The target is a UspA (universal stress protein) domain protein from Actinomycetes.

Target sequence: MAAKRIVVGVDGSEESKRALRWAARQAQLVGAELELITAWDIPVTFGVPVYADDVDLADAARQVLQETVAEVLGERPAVPVRPTVVQGQPARALVEASKDAELLVVGSRGRGGIVGALLGSTSDYCIRHAKCPIVVLHGDRDA

The binder is a nanobody, numbered sequentially along its chain, as is the target, rather than by an antibody scheme.

Starting nanobody: EVQLVESGGGLVQAGGSLRLSCVASGITLRGNFTAWYRQPPGNERDWVATIYGESTVYADSVKGRFTVSRDNAKNTLYLQMNSLEPEDTATYYCWDFSKNIWGQGTLVTVSS

This is the structural model for those sequences.
């Protein structure tokens, strides 16, 4: 089976962990590789950037991604895994990565999702703009 | 102090092979995502390969020719490069994902 790429959005939420678990199972079945994407940006409060000096926001995103992989996939993932951390909007990063992907996998909501909403802003944007088929995993369903 | 030190670069003829090493100190490579990148002259840094545990991923341009591996006892990452082409000419860097730390690089020149 020729290697294919499945892209997964990871933000540390339980829904993104379910998305990763489902994507890893799918990758194993089809002989695909996983690319995990976590995004970070500088927080803004009332239009003023909040400075986070020695707490590197990129380092926090890397830690979330690495901890999520260890929790969900363990130290010996059954499929090849590549982590990617980007500065910017997660939805844009995921759509860009979808251009060369076989599949994009996201949770229905992320860490900042509105309670009671069916879709968070990231998954909604990805559904509208992805350049490959997309899978959206809902909260209570195990992969 | 965290350091990554690459070595093993040099001049090689097209079709040849070369093995790069990256010795890590101050961090343990086992359990971390670590990677090789390369920067061709006058160009941006390009991803080459990533290793996590026993799992490896390669850029399409090097699949089948390059192999990444890790020796946990020596805390050393390796890149075995076979069937080298002039387009592989670049400075090769070792990178640790968790700390976002780069080595100094080792130059590989592939002559035609």
């Amino acid at each position: 089976m020729a290697a294919k790429r499945i892209v997964v959005g990871v933000d540390g939420s339980e829904e993104s962990k379910r998305a990763l678990r489902w994507a890893a199972r799918q990758a194993q079945l089809v002989g695909a590789e996983l690319e995990l994407i976590t995004a970070w940006d500088i927080p803004v409060t009332f239009g003023v950037p909040v400075y986070a000096d020695d707490v590197d926001l990129a380092d926090a995103a890397r830690q979330v991604l690495q901890e999520t992989v260890a929790e969900v996939l363990g130290e010996r993932p059954a499929v090849p895994v590549r982590p990617t951390v980007v500065q910017g909007q997660p939805a844009r990063a995921l759509v860009e990565a979808s251009k060369d992907a076989e599949l994009l996998v996201v949770g229905s909501r992320g860490r900042g999702g509105i309670v009671g909403a069916l879709l968070g802003s990231t998954s909604d944007y990805c559904i509208r703009h992805a350049k490959c088929p997309i899978v959206v995993l809902h909260g209570d369903r195990d992969a | 102090e965290v350091q990554l030190v690459e070595s093993g670069g040099g001049l090689v003829q097209a079709g040849g092979s070369l093995r790069l090493s990256c010795v890590a100190s101050g961090i343990t490579l086992r359990g971390n995502f670590t990677a090789w990148y390369r920067q061709p002259p006058g160009n941006e840094r390009d991803w080459v390969a990533t290793i996590y545990g026993e799992s490896t991923v390669y850029a399409d341009s090097v699949k089948g020719r390059f192999t990444v591996s890790r020796d946990n006892a020596k805390n050393t990452l390796y890149l075995q490069m076979n069937s080298l082409e002039p387009e592989d000419t670049a400075t090769y860097y070792c990178w640790d994902f968790s700390k976002n730390i780069w080595g100094q690089g080792t130059l590989v020149t592939v002559s035609s």

The target's site comprises a helix bearing Arg62, Leu65, Gln66 and Val69, a loop from Gly74 to Pro80, and a strand from Val81 to Val85. It mixes nonpolar surface with charged side chains and backbone available for hydrogen bonding.

All structures and changes in binding here are computed, and none has been checked by experiment. Each step mutates the best nanobody so far, called the parent, and is compared with it.

## Step 1: Arg30→Pro

The binder's Arg30, in CDR1, only grazes the target's Glu75. With proline, the modelled interface is essentially unchanged, and the parent stays. Pro30 makes no lasting contact, though the binder's Phe97 gains a backbone hydrogen bond to the target's Arg62. The arginine appears to contribute little.

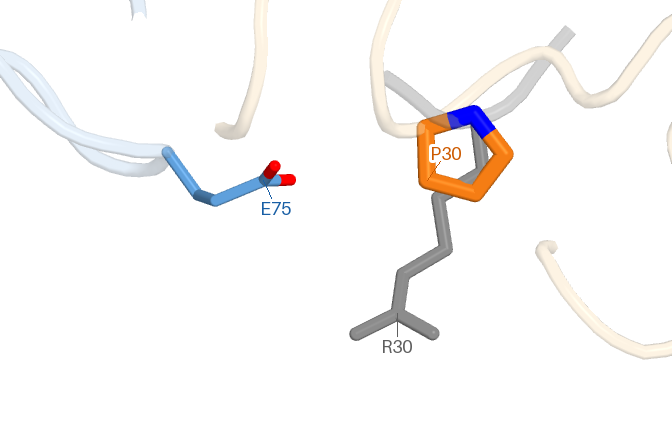
Arg30→Pro beside Glu75, with the old side chain gray, the new one orange and target residues blue. Throughout, dashed lines are the polar contacts of just the one model drawn; the text counts only contacts that most of the models share.

## Step 2: Phe97→Val

In CDR3, the binder's Phe97 packs against the target's Arg62, Leu65, Pro83 and Val85. The modelled interface deteriorates sharply with valine, which is dropped. No reliable pose emerges, probably because a short, branched side chain cannot span helix and strand.

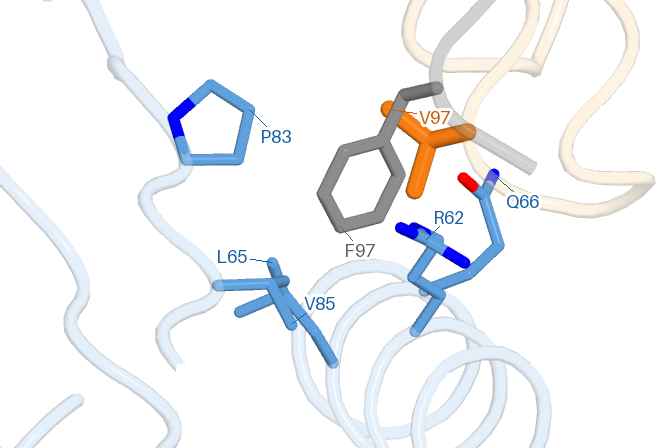
Phe97→Val with the target's Arg62, Leu65, Pro83 and Val85.

## Step 3: Thr50→Ser

The binder's Thr50, in CDR2, brushes the target's Val81 and Pro83. Serine makes the modelled interface deteriorate and is not kept. The binder's placement becomes uncertain, which such light contacts do not readily explain.

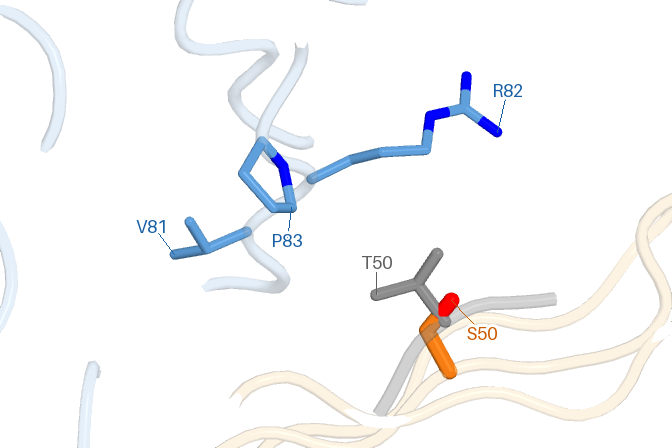
Thr50→Ser near the target's Val81, Arg82 and Pro83.

## Step 4: Phe33→Leu

The binder's Phe33, in CDR1, rests on the target's Val69, Val81 and Pro83. A large deterioration of the modelled interface follows, so the parent stands. The variant has no dependable pose. Leucine is also nonpolar, but may lack the breadth to cover this patch.

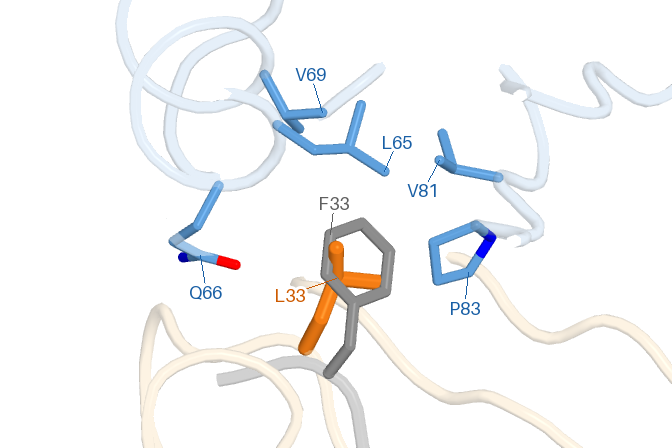
Phe33→Leu among the target's Val69, Val81 and Pro83.

## Step 5: Glu54→Ile

In CDR2, the binder's Glu54 forms a salt bridge with the target's Arg76. The modelled interface holds level, and glutamate stays. Ile54 hardly reaches Arg76, suggesting that the bridge adds little, as is common for charge pairs exposed to water.

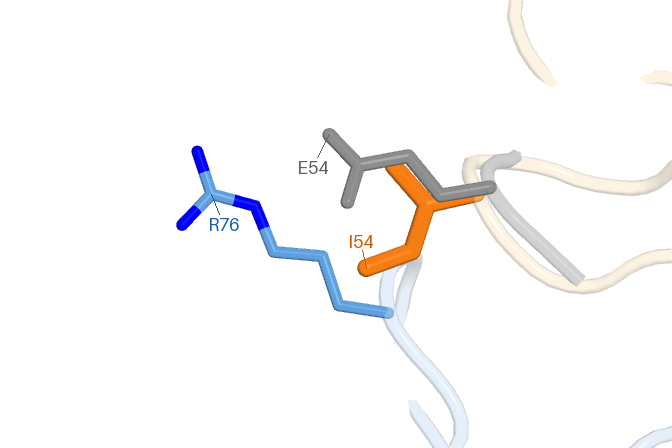
Glu54→Ile beside the target's Arg76.

## Step 6: Asn100→Asp

The binder's Asn100, in CDR3, lies against the target's Arg62. Aspartate leaves the modelled interface about the same and is not adopted. It keeps the packing and adds a salt bridge to Arg62, whose benefit may be offset by the cost of shedding water.

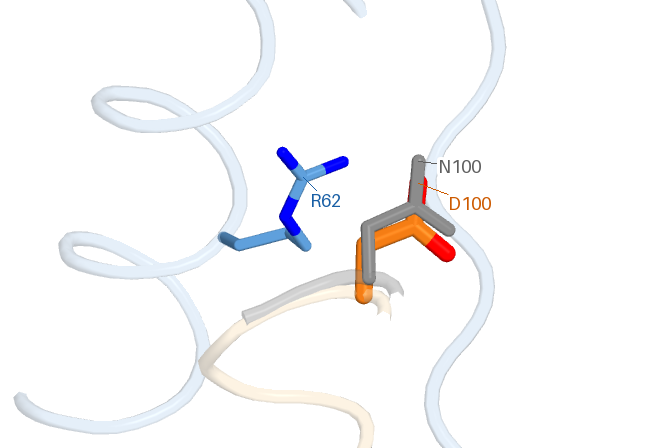
Asn100→Asp beside the target's Arg62.

## Step 7: Tyr52→Trp

The binder's Tyr52, in CDR2, packs on the target's Val69, Glu75 and Pro77 and hydrogen-bonds to the Gly74 backbone. The modelled interface improves, and this variant becomes the parent.

Trp52 retains the Gly74 bond and the Val69 and Pro77 packing, trading Glu75 for the target's Gln66, Ala70 and Val81. The binder's Asn32 and Phe33 also gain contacts with the helix. The larger ring likely fills the space between helix and loop better while still donating a hydrogen bond.

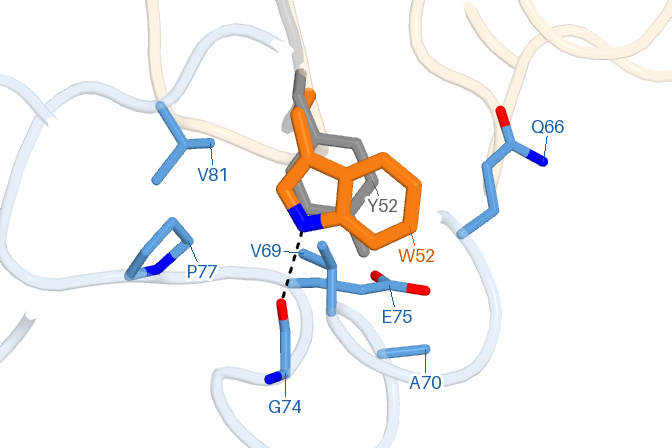
Tyr52→Trp with the target's Gln66, Val69, Ala70, Gly74, Pro77 and Val81.

## Step 8: Thr50→Tyr, Trp52→Arg and Phe97→Tyr

The binder's Thr50 skims the target's strand, Trp52 sits between helix and loop, and Phe97 spans helix and strand. Together, the mutations make the modelled interface deteriorate severely, and all are discarded. No credible pose remains. Crowding or polar groups on nonpolar surface could be responsible, but the effects cannot be separated.

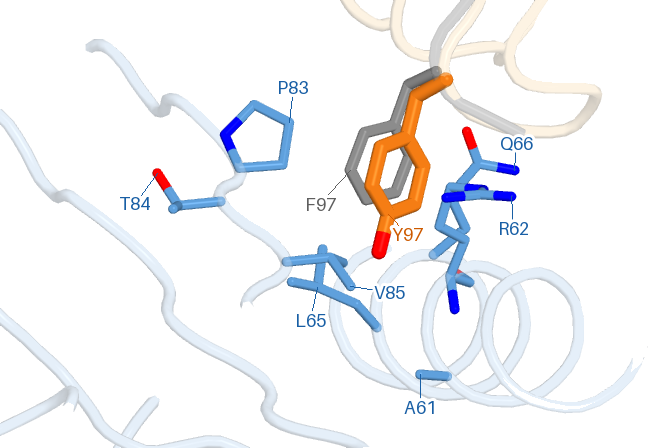
Phe97→Tyr laid onto the parent's pose, with the target's Arg62, Leu65, Pro83 and Val85.

## Step 9: Ser98→Arg

In CDR3, the binder's Ser98 lightly touches the target's Asp59, Arg62 and Gln66. Arginine improves the modelled interface and is carried forward.

Arg98 packs on Gln66, to which the backbone of the binder's Gly31 now hydrogen-bonds. Meanwhile, the binder's Phe33 loses its packing on the target's Leu65 and Gln66, and Phe97 its backbone bond to Arg62. The longer side chain's reach along the helix plausibly outweighs these losses.

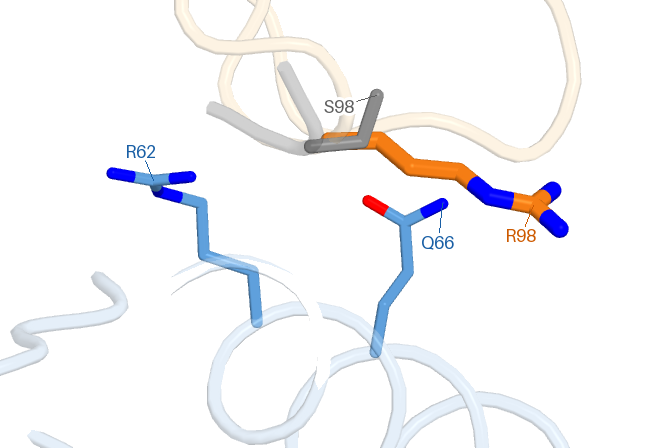
Ser98→Arg near the target's Arg62 and Gln66.

## Step 10: Val57→Ser

The binder's Val57, in CDR2, packs against the target's Glu33 and Pro80. With serine the modelled interface deteriorates greatly, and valine is retained. The pose is unresolved, perhaps because this parent relies on nonpolar cover over Pro80.

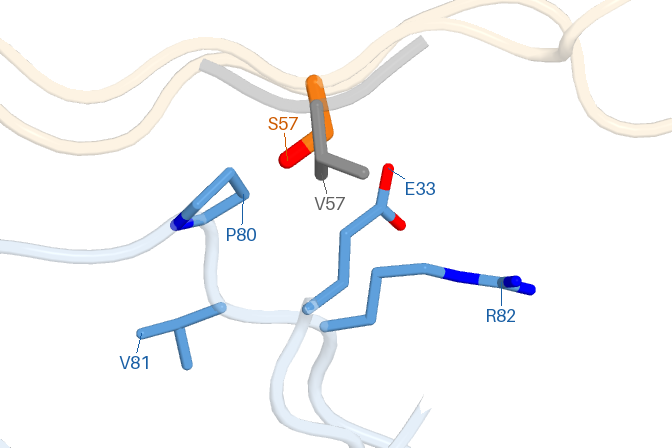
Val57→Ser with the target's Glu33 and Pro80.

## Step 11: Val57→Gly

This mutation removes the binder side chain that meets the target's Glu33 and Pro80. The result is a steep deterioration of the modelled interface, and the parent stays. Again no trustworthy pose appears. Lost packing or a looser backbone may matter in this sequence context.

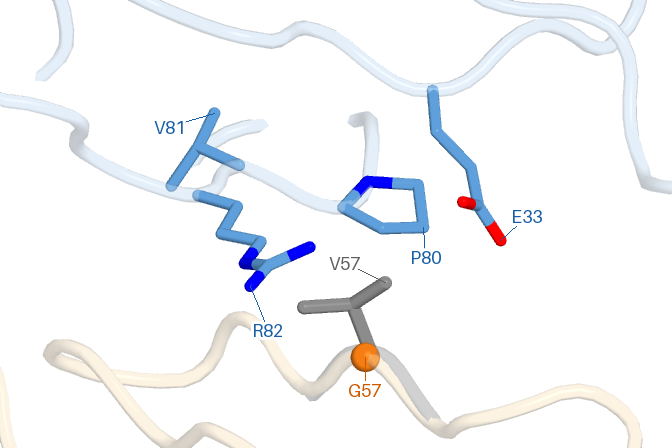
Val57→Gly laid onto the parent's pose, near the target's Glu33 and Pro80.

## Step 12: Phe33→Tyr

The binder's Phe33 covers the target's Val69, Val81 and Pro83, and its backbone bonds to Gln66. Adding a hydroxyl makes the modelled interface deteriorate markedly, so tyrosine is dropped. The binder cannot be placed with confidence. Taken with leucine, this suggests a snug, nonpolar pocket suited to phenylalanine.

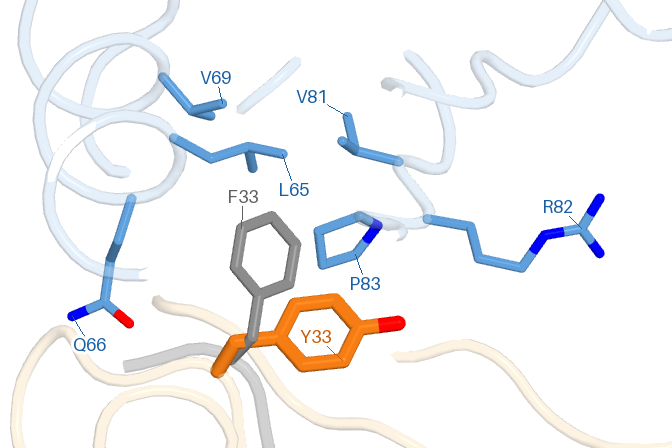
Phe33→Tyr among the target's Gln66, Val69, Val81 and Pro83.

## Step 13: Thr50→Pro, Gly53→Leu and Ser55→Tyr

In the binder's CDR2, Thr50 brushes the target's strand and Gly53 grazes its Glu75. Ser55 packs on the target's Pro77 and hydrogen-bonds to the Val79 backbone. The modelled interface deteriorates heavily, and none of the mutations is kept. There is no convincing pose. Proline and added bulk might distort CDR2, but no one mutation can be blamed.

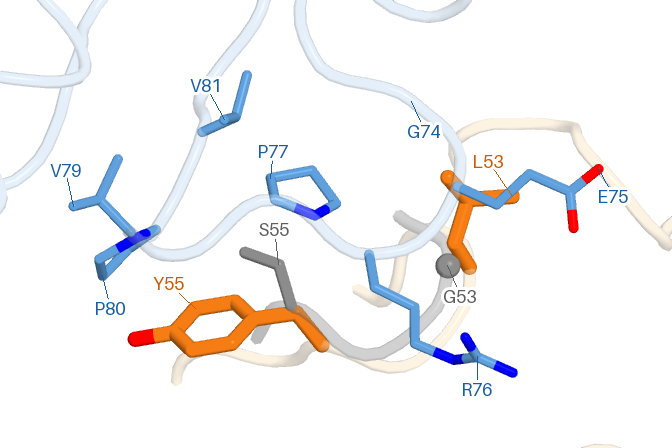
Ser55→Tyr and Gly53→Leu near the target's Glu75, Pro77 and Val79.

## Step 14: Asn100→Phe

The binder's Asn100 still leans on the target's Arg62. Phenylalanine brings a large deterioration of the modelled interface and is set aside. Phe100 also packs on Arg62. The binder's Gly31 loses its bond to the target's Gln66, while Phe33 and Phe97 gain helix contacts. These shifts do not explain so large a drop.

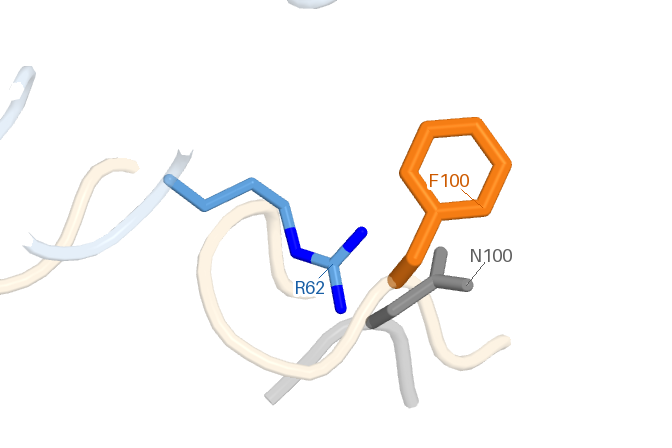
Asn100→Phe beside the target's Arg62.

## Step 15: Phe97→Met

The binder's Phe97 lies across the target's Arg62, Leu65, Pro83 and Val85. The modelled interface deteriorates, so phenylalanine remains.

Met97 keeps most of that packing, adding the target's Gln66 and a backbone bond to Arg62, but misses Val85. The binder's Gly31, Asn32 and Arg98 lose contacts with Gln66, despite gains at Phe33 and Val57. Methionine's length probably replaces the ring better than valine does, though incompletely.

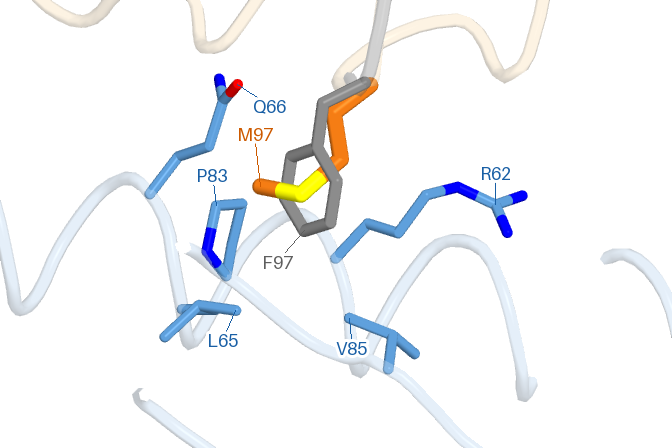
Phe97→Met with the target's Arg62, Leu65, Gln66, Pro83 and Val85.

## Step 16: Gly31→Arg, Thr56→Pro and Val57→Gly

The binder's Gly31, in CDR1, bonds through its backbone to the target's Gln66. In CDR2, Thr56 grazes the target's Pro80, and Val57 packs on its Glu33 and Pro80. The modelled interface improves, and all three mutations enter the parent.

Arg31 keeps the backbone bond and adds a salt bridge to the target's Glu75, while Pro56 and Gly57 only skim Pro80. The binder's Phe33 regains packing on Gln66, and the backbones of Phe97 and Arg98 bond to the target's Arg62. Gly57 was very unfavorable alone, so its companions apparently compensate. The new bridge or stiffening by proline could help, but neither is tested separately.

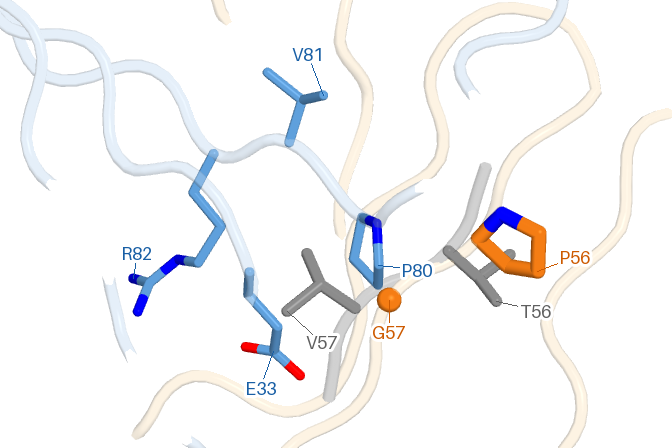
Val57→Gly and Thr56→Pro near the target's Glu33 and Pro80.

## Step 17: Gly57→Ala

The binder's Gly57 has only faint contact with the target's Pro80. Alanine makes no appreciable difference to the modelled interface, and glycine stays. Ala57 does pack on Pro80, suggesting that this parent depends little on that contact.

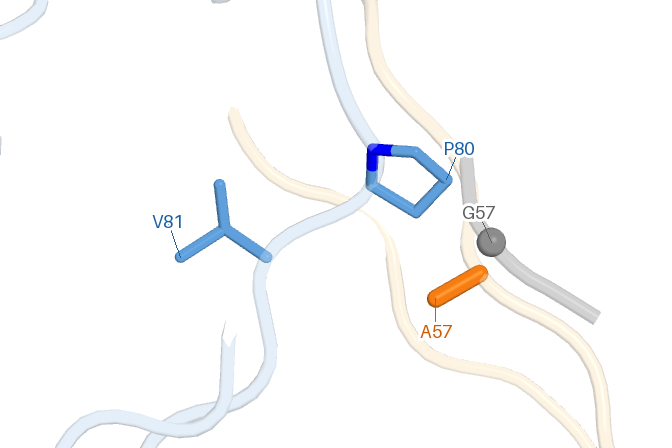
Gly57→Ala beside the target's Pro80 and Val81.

## What the target wants

The best design comes from step 16 and carries Gly31→Arg, Tyr52→Trp, Thr56→Pro, Val57→Gly and Ser98→Arg. Its modelled interface is confidently placed and greatly improved over the start.

Final nanobody: EVQLVESGGGLVQAGGSLRLSCVASGITLRRNFTAWYRQPPGNERDWVATIWGESPGYADSVKGRFTVSRDNAKNTLYLQMNSLEPEDTATYYCWDFRKNIWGQGTLVTVSS

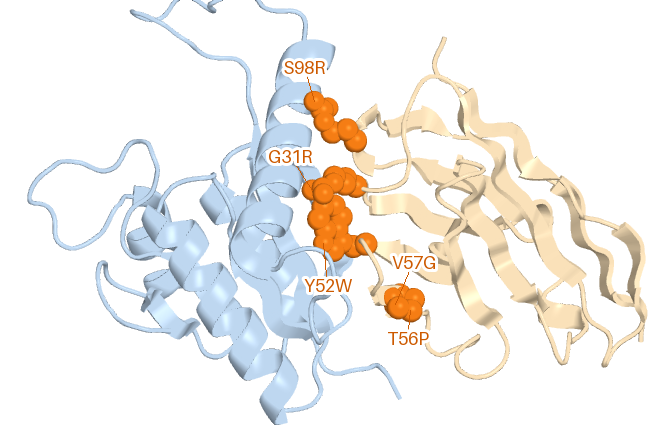
The final complex, with the target pale blue, the binder pale orange and side chains that differ from the start as orange spheres.

The predictions favor an aromatic core on the binder: Phe33 over the target's Val69, Val81 and Pro83, Phe97 across Arg62, Leu65, Pro83 and Val85, and Trp52 between helix and loop, bonded to the Gly74 backbone.

Around that core, they favor long polar side chains and hydrogen bonds to the helix. In the final model, the binder's Arg31, Asn32 and Phe33 all bond to the target's Gln66. The binder's Arg98 pairs with the target's Asp59 and bonds to Gln63, despite the nearby positive charge of Arg62. Arg31 also pairs with the target's Glu75, although removing a salt bridge at binder position 54 or adding one at 100 changes little.

The predictions disfavor leucine or tyrosine at binder position 33, valine or methionine at 97, serine at 50 and phenylalanine at 100. Shrinking Val57 is also disfavored on its own, and is tolerated here only in the company of Arg31 and Pro56.